# Fitting an antibody Fv to an archaeal DUF2098 protein

The target's only tryptophan sits on a β-strand, near a helix rich in leucine and glutamate. That target is an archaeal DUF2098 family protein, and the binder is an antibody Fv. All structures and effects described here are predictions from a model, with no experimental test behind them.

Target sequence: MKVGDYAKYKNTGTIGKILDIKVEDDVTWALLDTYNLYYDITALEEAEPGEYRVVADKEKGLEEQLEELEKMKQTLEEVEKAISRITPSGT

Starting design: VH: EVQLVESGGGLVQPGGSLRLSCAASGFTISDYDIHWVRQAPGKGLEWVAYINPADGSTSYADSVKGRFTISADTSKNTAYLQMNSLRAEDTAVYYCARVLLKGSNLAFFEYWGQGTLVTVSS VL: DIQMTQSPSSLSASVGDRVTITCRASQSIIFFLAWYQQKPGKAPKLLIYSASNLFSGVPSRFSGSRSGTDFTLTISSLQPEDFATYYCQQDRSSPPTFGQGTKVEIK

Modelled complex:
Amino acid sequence: MKVGDYAKYKNTGTIGKILDIKVEDDVTWALLDTYNLYYDITALEEAEPGEYRVVADKEKGLEEQLEELEKMKQTLEEVEKAISRITPSGT
Amino acid sequence: EVQLVESGGGLVQPGGSLRLSCAASGFTISDYDIHWVRQAPGKGLEWVAYINPADGSTSYADSVKGRFTISADTSKNTAYLQMNSLRAEDTAVYYCARVLLKGSNLAFFEYWGQGTLVTVSS
Amino acid sequence: DIQMTQSPSSLSASVGDRVTITCRASQSIIFFLAWYQQKPGKAPKLLIYSASNLFSGVPSRFSGSRSGTDFTLTISSLQPEDFATYYCQQDRSSPPTFGQGTKVEIK
């Protein structure tokens, strides 16, 4: 995926256009225009330009943006707990 | 119009107790997490505690755990902070604050009260 | 607990200056950071959430950015009403924690 591609956040189905890509904390992050939030690229799948055009003219409110952010935080916390249970130190 | 009004601050000796109130208007308190944040004179902000008034779940900063108790009375649309075993380092303006999103545990604070001063001095 | 360290502790600036304030987290907080403005005798006011998202009604001269664990609040052209103390705050992990503040003063 690269800047200008269309992507879908697997966890909420949010579709956006990639505005920026950066690597931080050994994670590749993609900024989507929809809520102006960075997503882990591994949580994104490719989206069709037609899918983006359907959602691009919908209004995006503060409430929807914050719900997206909360889902992202919850998902990250769930993954961290799962990794902790699966990957013991071998001790 | 959303409003939070703190009350119950005052002067108290070390080891004393106070109960702060956070009266909410313009929204139903059971819909939002309510937090207490304090600020010592001339110092920065320090998170103290939160309550989810719908289910009564709470959390406390280590500095106040075991001494402070947060509660809510949804019939009065009011949260409370019971402060026991007060110390000089508890001297601060105490703010109550409401989170941005209904039903969310994201602790970004849109609305703040005016604050109430608690002074702990011998 | 995640420690938030702001720099500088204070700065002096003139109206029209570009002002930059930095906040460093003791560990990764991803984008779960807010910026607040506080004037003397008043409660804090939310400026930015999620590191870079401008809160409703906040002037566009305010912006936020992230580089790793370093976060920056920028005021592109300082106005008289912008002389205040600024705080960062993380909500990646409980408890929420604040930076110690940066006071922006008139030069």
């Amino acid at each position: 995926m690269k800047v200008g591609d269309y992507a879908k956040y697997k966890n909420t189905g949010t579709i956006g256009k990639i505005l920026d890509i950066k690597v931080e904390d050994d994670v590749t992050w993609a900024l989507l225009d929809t809520y102006n939030l960075y997503y882990d690229i591994t949580a994104l799948e490719e989206a069709e330009p037609g899918e983006y055009r359907v959602v691009a003219d919908k209004e995006k409110g503060l409430e929807e943006q914050l719900e997206e952010l909360e889902k992202m935080k919850q998902t990250l916390e769930e993954v961290e707990k799962a990794i902790s249970r699966i990957t013991p130190s071998g001790t | 119009e959303v409003q939070l009004v703190e009350s119950g601050g005052g002067l108290v000796q070390p080891g004393g107790s106070l109960r702060l109130s956070c009266a909410a208007s313009g929204f139903t308190i059971s819909d939002y997490d309510i937090h207490w944040v304090r600020q010592a004179p001339g110092k920065g902000l320090e998170w103290v505690a939160y309550i989810n008034p719908a289910d009564g779940s709470t959390s406390y900063a280590d500095s106040v755990k075991g001494r402070f108790t947060i509660s809510a009375d949804t019939s009065k649309n009011t949260a409370y902070l019971q402060m026991n075993s007060l110390r000089a380092e508890d001297t601060a303006v105490y703010y109550c604050a409401r989170v941005l999103l209904k039903g969310s545990n994201l602790a970004f604070f849109e609305y703040w009260g005016q604050g109430t001063l608690v002074t702990v001095s011998s | 607990d995640i420690q938030m360290t702001q720099s500088p502790s204070s700065l002096s600036a003139s109206v029209g200056d570009r002002v930059t304030i930095t906040c460093r987290a003791s560990q990764s907080i991803i984008f779960f950071l807010a910026w607040y403005q506080q004037k003397p005798g008043k409660a804090p006011k939310l400026l930015i959430y999620s590191a870079s998202n401008l809160f409703s009604g906040v002037p566009s001269r305010f912006s936020g950015s992230r580089s790793g664990t370093d976060f920056t609040l920028t005021i592109s052209s300082l106005q008289p009403e912008d002389f205040a103390t600024y705080y960062c705050q993380q909500d990646r992990s409980s408890p929420p924690t604040f930076g110690q503040g940066t006071k922006v003063e008139i030069k």

Numbering is sequential along each chain and follows no antibody scheme. Binder residues are labelled VH or VL. Each variant makes one substitution in the reference, meaning the best design so far, and replaces it only by improving on it.

## CDR-H3, the VL loops and the nearby framework

The model cannot place the starting design reliably on the target, so its residues have no contacts to assign. VH Leu101Gly removes a hydrophobic side chain from CDR-H3. The variant is expected to be a weaker binder, and its placement is also uncertain. Glycine may loosen the loop, but no contacts support that guess.

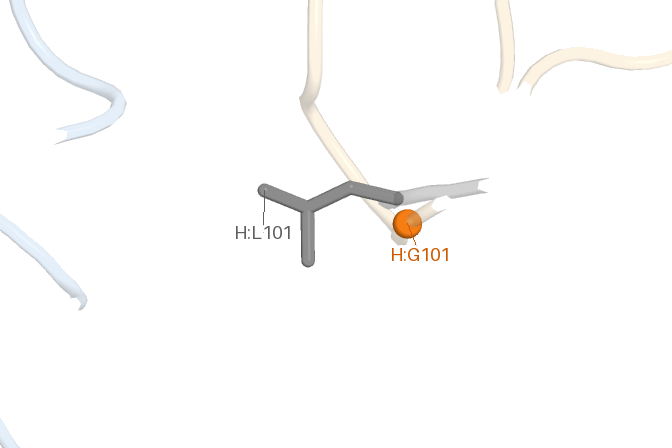
VH Leu101Gly, with the old binder overlaid on the new pose, the old side chain gray and the new one orange; target residues, blue in close-ups, are too distant to appear. Throughout, dashed lines are the polar contacts of just the one model drawn; some don't hold up in repeat predictions, and the text doesn't count them.

VL Tyr49Glu exchanges an aromatic framework residue bordering CDR-L2 for an acid. The result is a poorer predicted binder, still without a settled position. Extra negative charge may be unwelcome on such an acidic target.

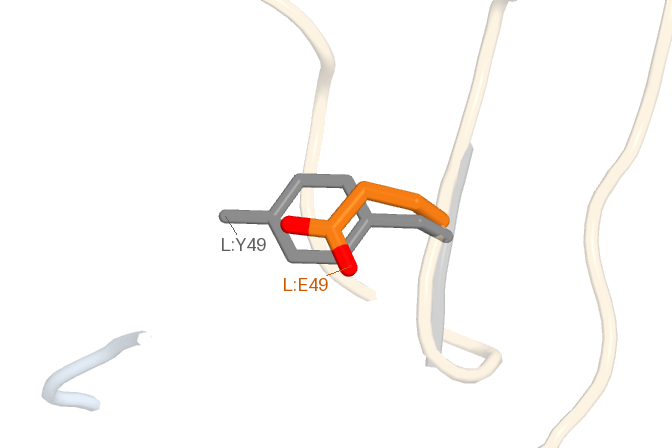
VL Tyr49Glu, with the old binder overlaid on the new pose and no target residue near enough to draw.

Next door, VL Ser50Asp replaces a small hydroxyl side chain in CDR-L2 with a carboxylate. By the model, this variant is less likely to bind. Charge repulsion is again plausible, though there is no dependable complex to check it against.

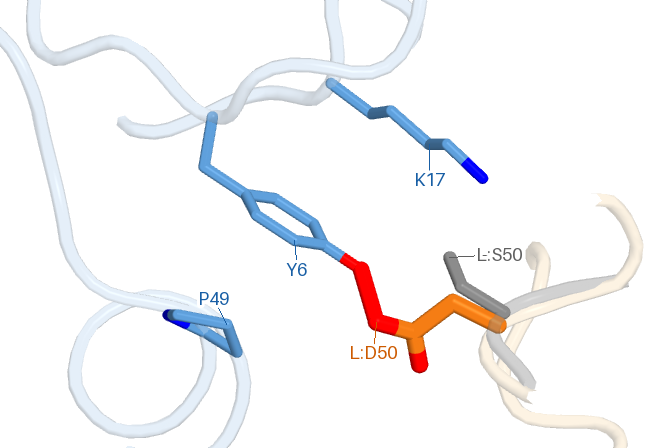
VL Ser50Asp with target Tyr6, Lys17 and Pro49, the old binder overlaid on the new pose.

VL Phe32Thr trades a CDR-L1 ring for a short, polar side chain. A weaker binder is expected. The docking stays unresolved, so lost hydrophobic surface is only a possible cause.

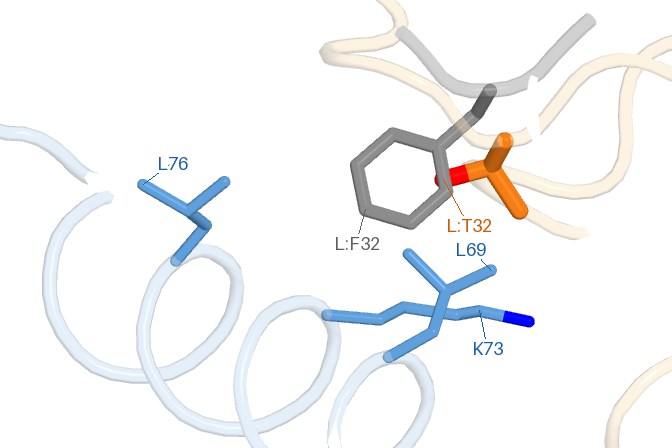
VL Phe32Thr with target Leu69, Lys73 and Leu76.

In CDR-L3, VL Arg92Lys keeps the positive charge while changing the group that carries it. The model finds this variant about as likely to bind as the reference, and no easier to place with confidence. Arginine stays.

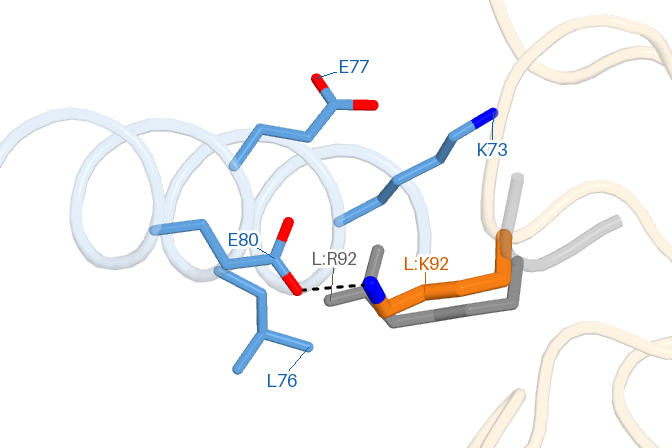
VL Arg92Lys with target Lys73, Leu76, Glu77 and Glu80.

VL Phe32Tyr keeps the CDR-L1 ring and adds a hydroxyl at its tip. This makes a poorer predicted binder, with no trustworthy contacts to explain why.

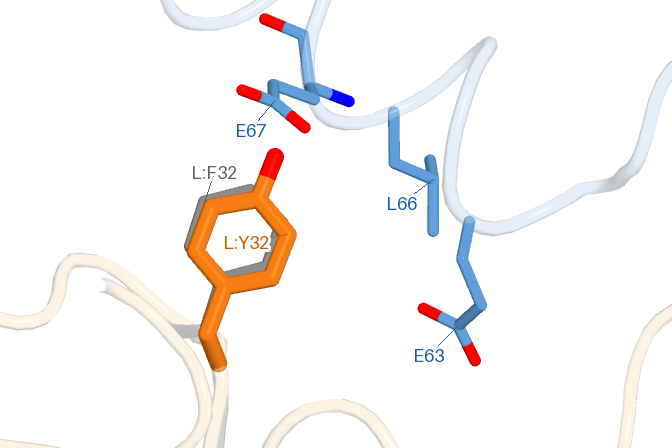
VL Phe32Tyr with target Glu63, Leu66 and Glu67, the old binder overlaid on the new pose.

## CDR-L2 and the target's strands

VL Ser52Asn replaces a hydroxyl with a longer amide side chain. This variant is expected to be a stronger binder and becomes the reference. The model now gives a well-defined complex, in which VL Asn52 only grazes target Leu31, Asn36 and Tyr38. Such light contact does not explain the gain; asparagine may instead favor a loop shape that positions its neighbors.

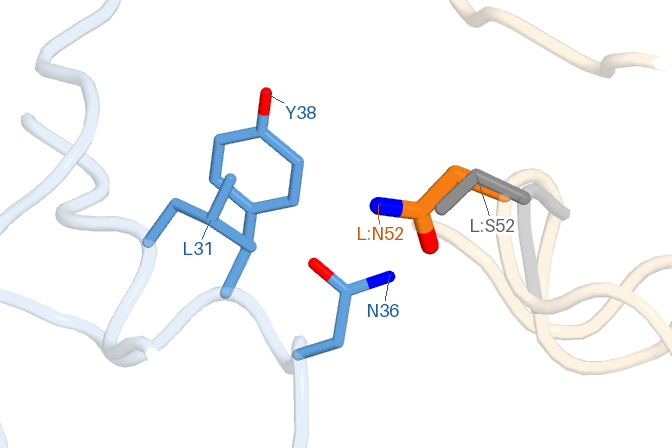
VL Ser52Asn with target Leu31, Asn36 and Tyr38.

VL Asn53Tyr alters one of those neighbors, whose amide hydrogen-bonds to the backbone and side chain of target Asn36 and to target Gln65. The variant is far less likely to bind, by the model. The defined pose disappears, probably because a bulky ring cannot reproduce the compact polar bridge between strand and helix.

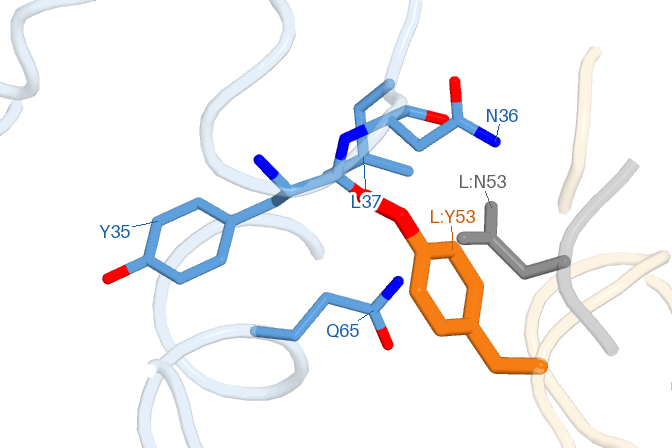
VL Asn53Tyr with target Tyr35, Asn36, Leu37 and Gln65.

## Across the helix and the neighboring strands

VH Leu106Lys puts a charge on a CDR-H3 residue that rests against target Leu69, Glu70 and Lys73. It yields a much poorer predicted binder, which the model can no longer place reliably. Although lysine could in principle pair with target Glu70, it likely sacrifices nonpolar packing and approaches the like charge of target Lys73.

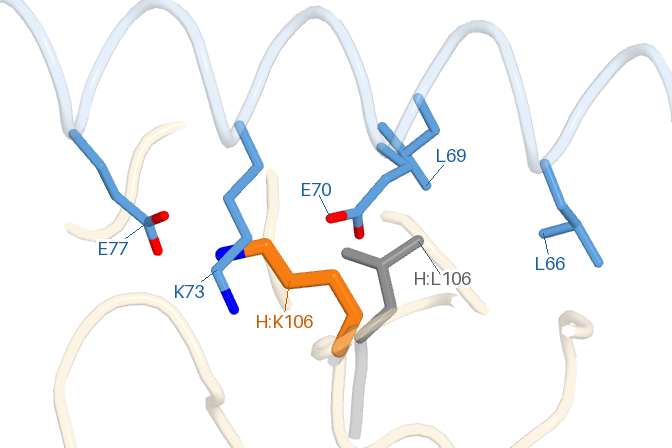
VH Leu106Lys overlaid on the reference pose, with target Leu66, Leu69, Glu70, Lys73 and Glu77.

VL Phe31His changes the ring that lies against target Trp29 and Tyr38. The variant is expected to be a weaker binder, and its position becomes uncertain. A smaller, more polar imidazole presumably covers this aromatic patch less well.

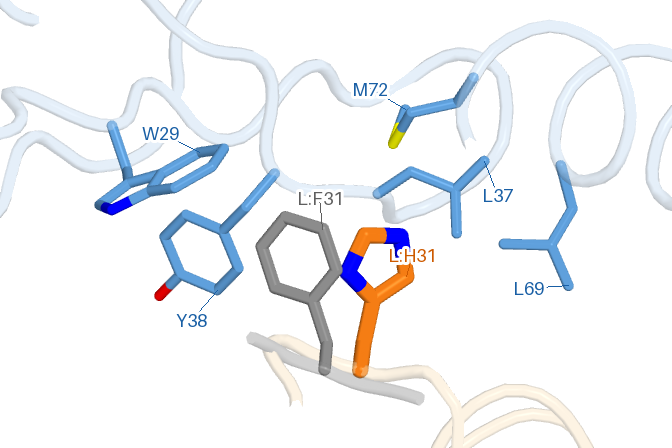
VL Phe31His with target Trp29, Leu37, Tyr38, Leu69 and Met72.

VL Asn52Thr places a β-branched residue where asparagine brushes target Leu31, Asn36 and Tyr38. By the model, it is less likely to bind. As with serine here, no clear pose emerges, suggesting that a small hydroxyl side chain cannot do asparagine's job.

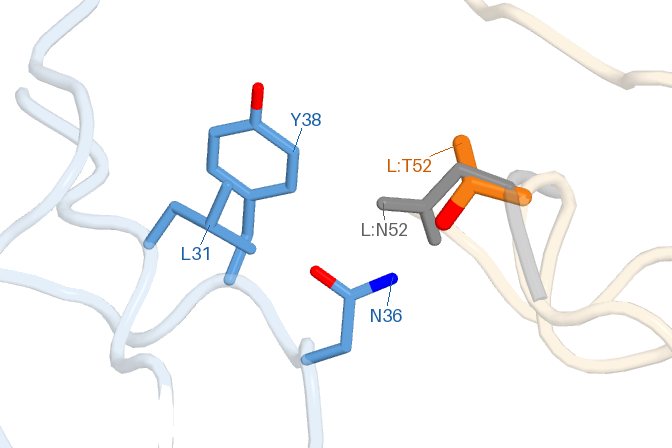
VL Asn52Thr with target Leu31, Asn36 and Tyr38.

VL Ile30Tyr enlarges a CDR-L1 residue that contacts target Trp29 and Leu76. This is a far better predicted binder, and it becomes the reference, with VL Asn52 retained. The tyrosine keeps those contacts, extends to target Asp25 and Glu80, and hydrogen-bonds to the latter. VL Phe31 also gains packing against target Lys22. The likely advantage is a ring that spans the hydrophobic patch while delivering a hydroxyl to its acidic rim.

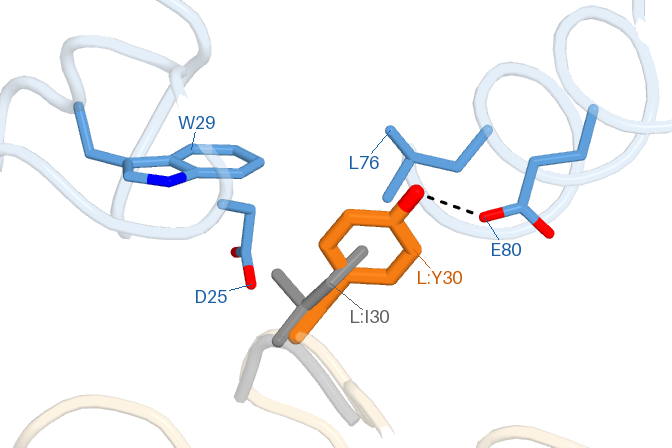
VL Ile30Tyr with target Asp25, Trp29, Leu76 and Glu80.

VL Phe32Tyr returns in this new background, where the phenylalanine nestles against target Leu69, Lys73 and Leu76. A much weaker binder is expected, and the docking becomes unreliable. Perhaps the hydroxyl finds neither room nor a partner on this helix face. Together with the threonine result, this suggests a need for a large, wholly nonpolar side chain.

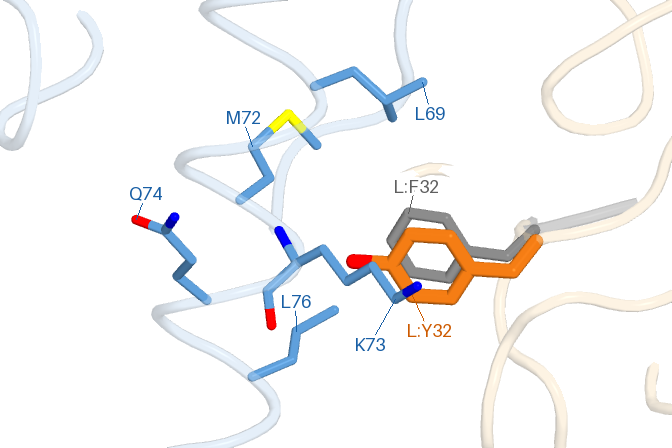
VL Phe32Tyr overlaid on the reference pose, with target Leu69, Met72, Lys73, Gln74 and Leu76.

VL Asn53Ser shortens the residue that links target Asn36 and Gln65. The model makes this variant far less likely to bind. Serine keeps a hydrogen bond to target Gln65 but loses target Asn36. Elsewhere, VL Tyr30 loses its hold on target Asp25 and Glu80, and a new salt bridge from VL Arg66 to target Glu24 does not compensate. With both larger and smaller replacements faring badly, asparagine's exact reach seems to set how the Fv sits.

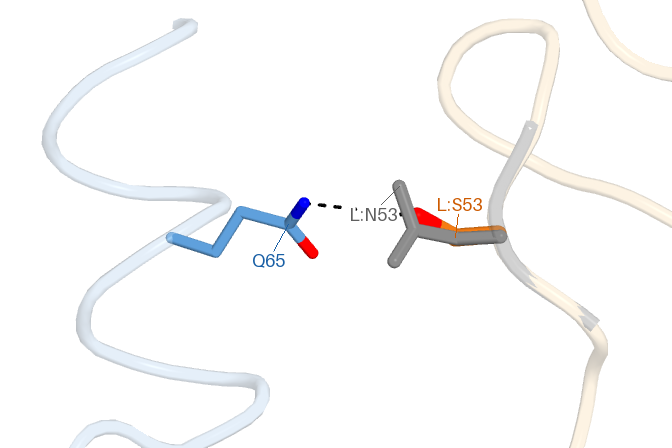
VL Asn53Ser with target Gln65, the old binder overlaid on the new pose.

VL Asn52Leu swaps the amide skimming target Leu31, Asn36 and Tyr38 for a hydrocarbon of similar size. The outcome is a much poorer predicted binder. Leucine does pack against target Tyr38, but VL Tyr30 loses its packing on target Glu80. Since serine, threonine and leucine all trail asparagine, loop geometry may matter more here than direct contact.

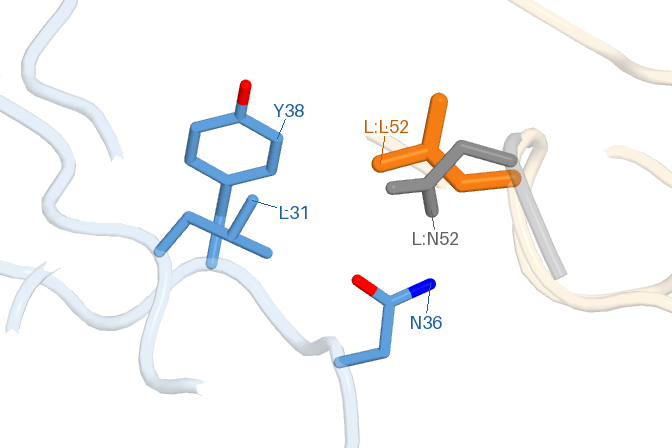
VL Asn52Leu with target Leu31, Asn36 and Tyr38.

## The charged helix surface and the aromatic patch

VL Arg92Trp replaces the CDR-L3 arginine that forms salt bridges with target Glu77 and Glu80. This variant is more likely to bind, by the model, and is carried forward as the reference. The indole lies across target Lys73, Leu76, Glu77 and Glu80. Exposed salt bridges often contribute little because water competes for the charges, whereas a broad ring can cover leucine and the nonpolar stems of charged residues. That reading also fits lysine's earlier lack of effect.

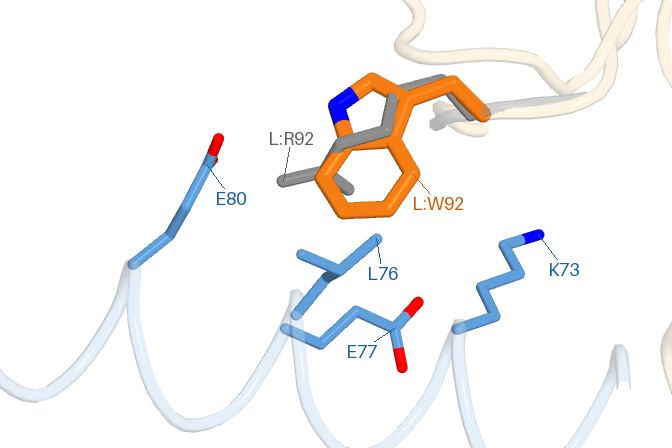
VL Arg92Trp with target Lys73, Leu76, Glu77 and Glu80.

VL Phe31Leu keeps hydrophobic character at a position whose ring now touches target Lys22, Trp29 and Tyr38. It is expected to be a far weaker binder. Leucine contacts target Leu69 instead, VL Ser28 and Tyr30 both let go of target Asp25, and a hydrogen bond from the VL Asn52 backbone to target Asn36 is lost. Given the histidine result, this patch appears to prefer a side chain that is both flat and nonpolar.

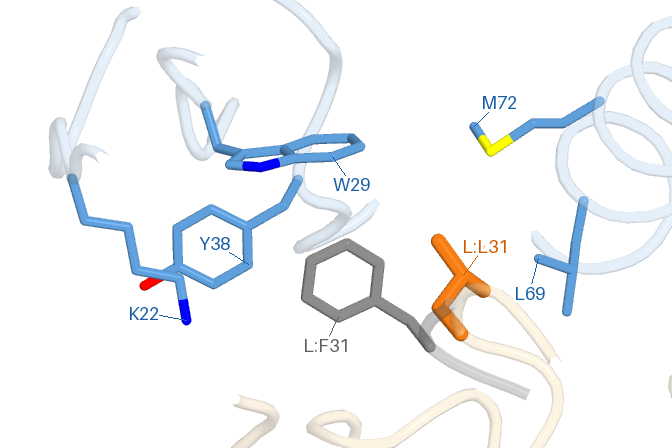
VL Phe31Leu with target Lys22, Trp29, Tyr38, Leu69 and Met72.

VH Leu106Glu introduces an acid where leucine now sits against target Leu66, Leu69 and Glu70. The variant is a poorer predicted binder. Glutamate forms a salt bridge with target Lys73 but comes close to the like charge of target Glu70, which loses its hydrogen bond to the VH Asn105 backbone. Either charge at this position probably meets a repelling neighbor, while leucine avoids the conflict and packs on the helix.

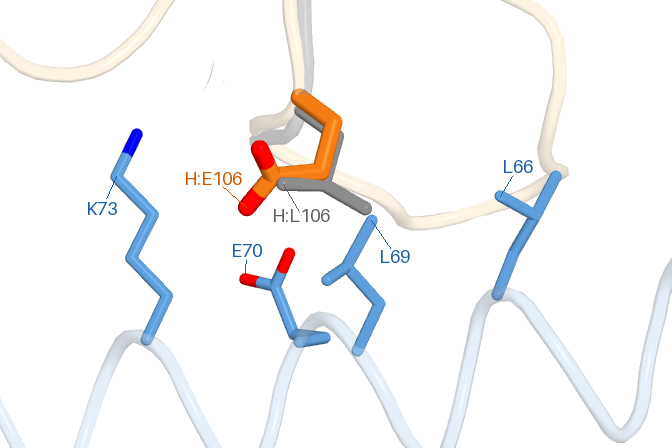
VH Leu106Glu with target Leu66, Leu69, Glu70 and Lys73.

## The whole interface

The best design overall carries VL Ile30Tyr, Ser52Asn and Arg92Trp, with VH unchanged. It is a far better predicted binder than the starting design, and its interface is modelled with confidence.

Final design: VH: EVQLVESGGGLVQPGGSLRLSCAASGFTISDYDIHWVRQAPGKGLEWVAYINPADGSTSYADSVKGRFTISADTSKNTAYLQMNSLRAEDTAVYYCARVLLKGSNLAFFEYWGQGTLVTVSS VL: DIQMTQSPSSLSASVGDRVTITCRASQSIYFFLAWYQQKPGKAPKLLIYSANNLFSGVPSRFSGSRSGTDFTLTISSLQPEDFATYYCQQDWSSPPTFGQGTKVEIK

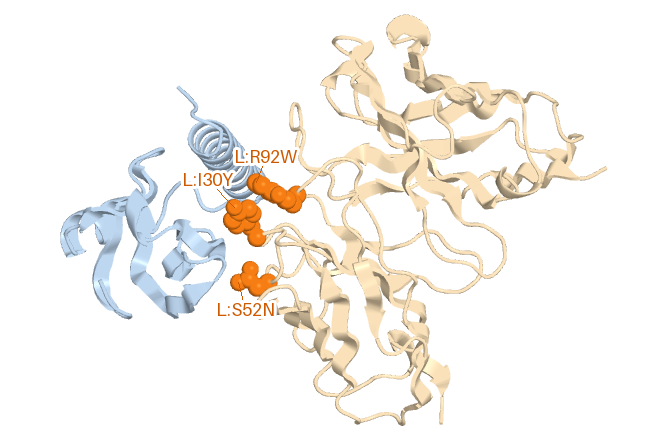
The whole final complex, with the target pale blue, the binder pale orange and side chains that differ from the start as orange spheres.

The predictions favor a binder that covers the target's helix and strands together, largely through VL aromatics. VL Phe31 supplies a nonpolar ring for target Trp29 and Tyr38, and VL Phe32 supplies another for target Leu69 and Leu76. Where target Leu76 meets the acidic rim, larger rings are preferred: VL Tyr30, with its hydrogen bond to target Glu80, and VL Trp92.

Toward the other end of the helix, the modelled interface is mainly hydrophobic. VH Leu100, Leu101 and Leu106 and VL Tyr49 gather around target Leu66. Near target Asn36, the model favors asparagine at both VL 53, which bridges to target Gln65, and VL 52, whose role may be to shape the loop.

The predictions argue against either charge at VH 106, acids at VL 49 and 50, and glycine at VH 101. They also disfavor smaller or more polar replacements for the phenylalanines at VL 31 and 32. For all the charge on this target, it appears to reward close-fitting rings and well-placed neutral hydrogen bonds more than salt bridges.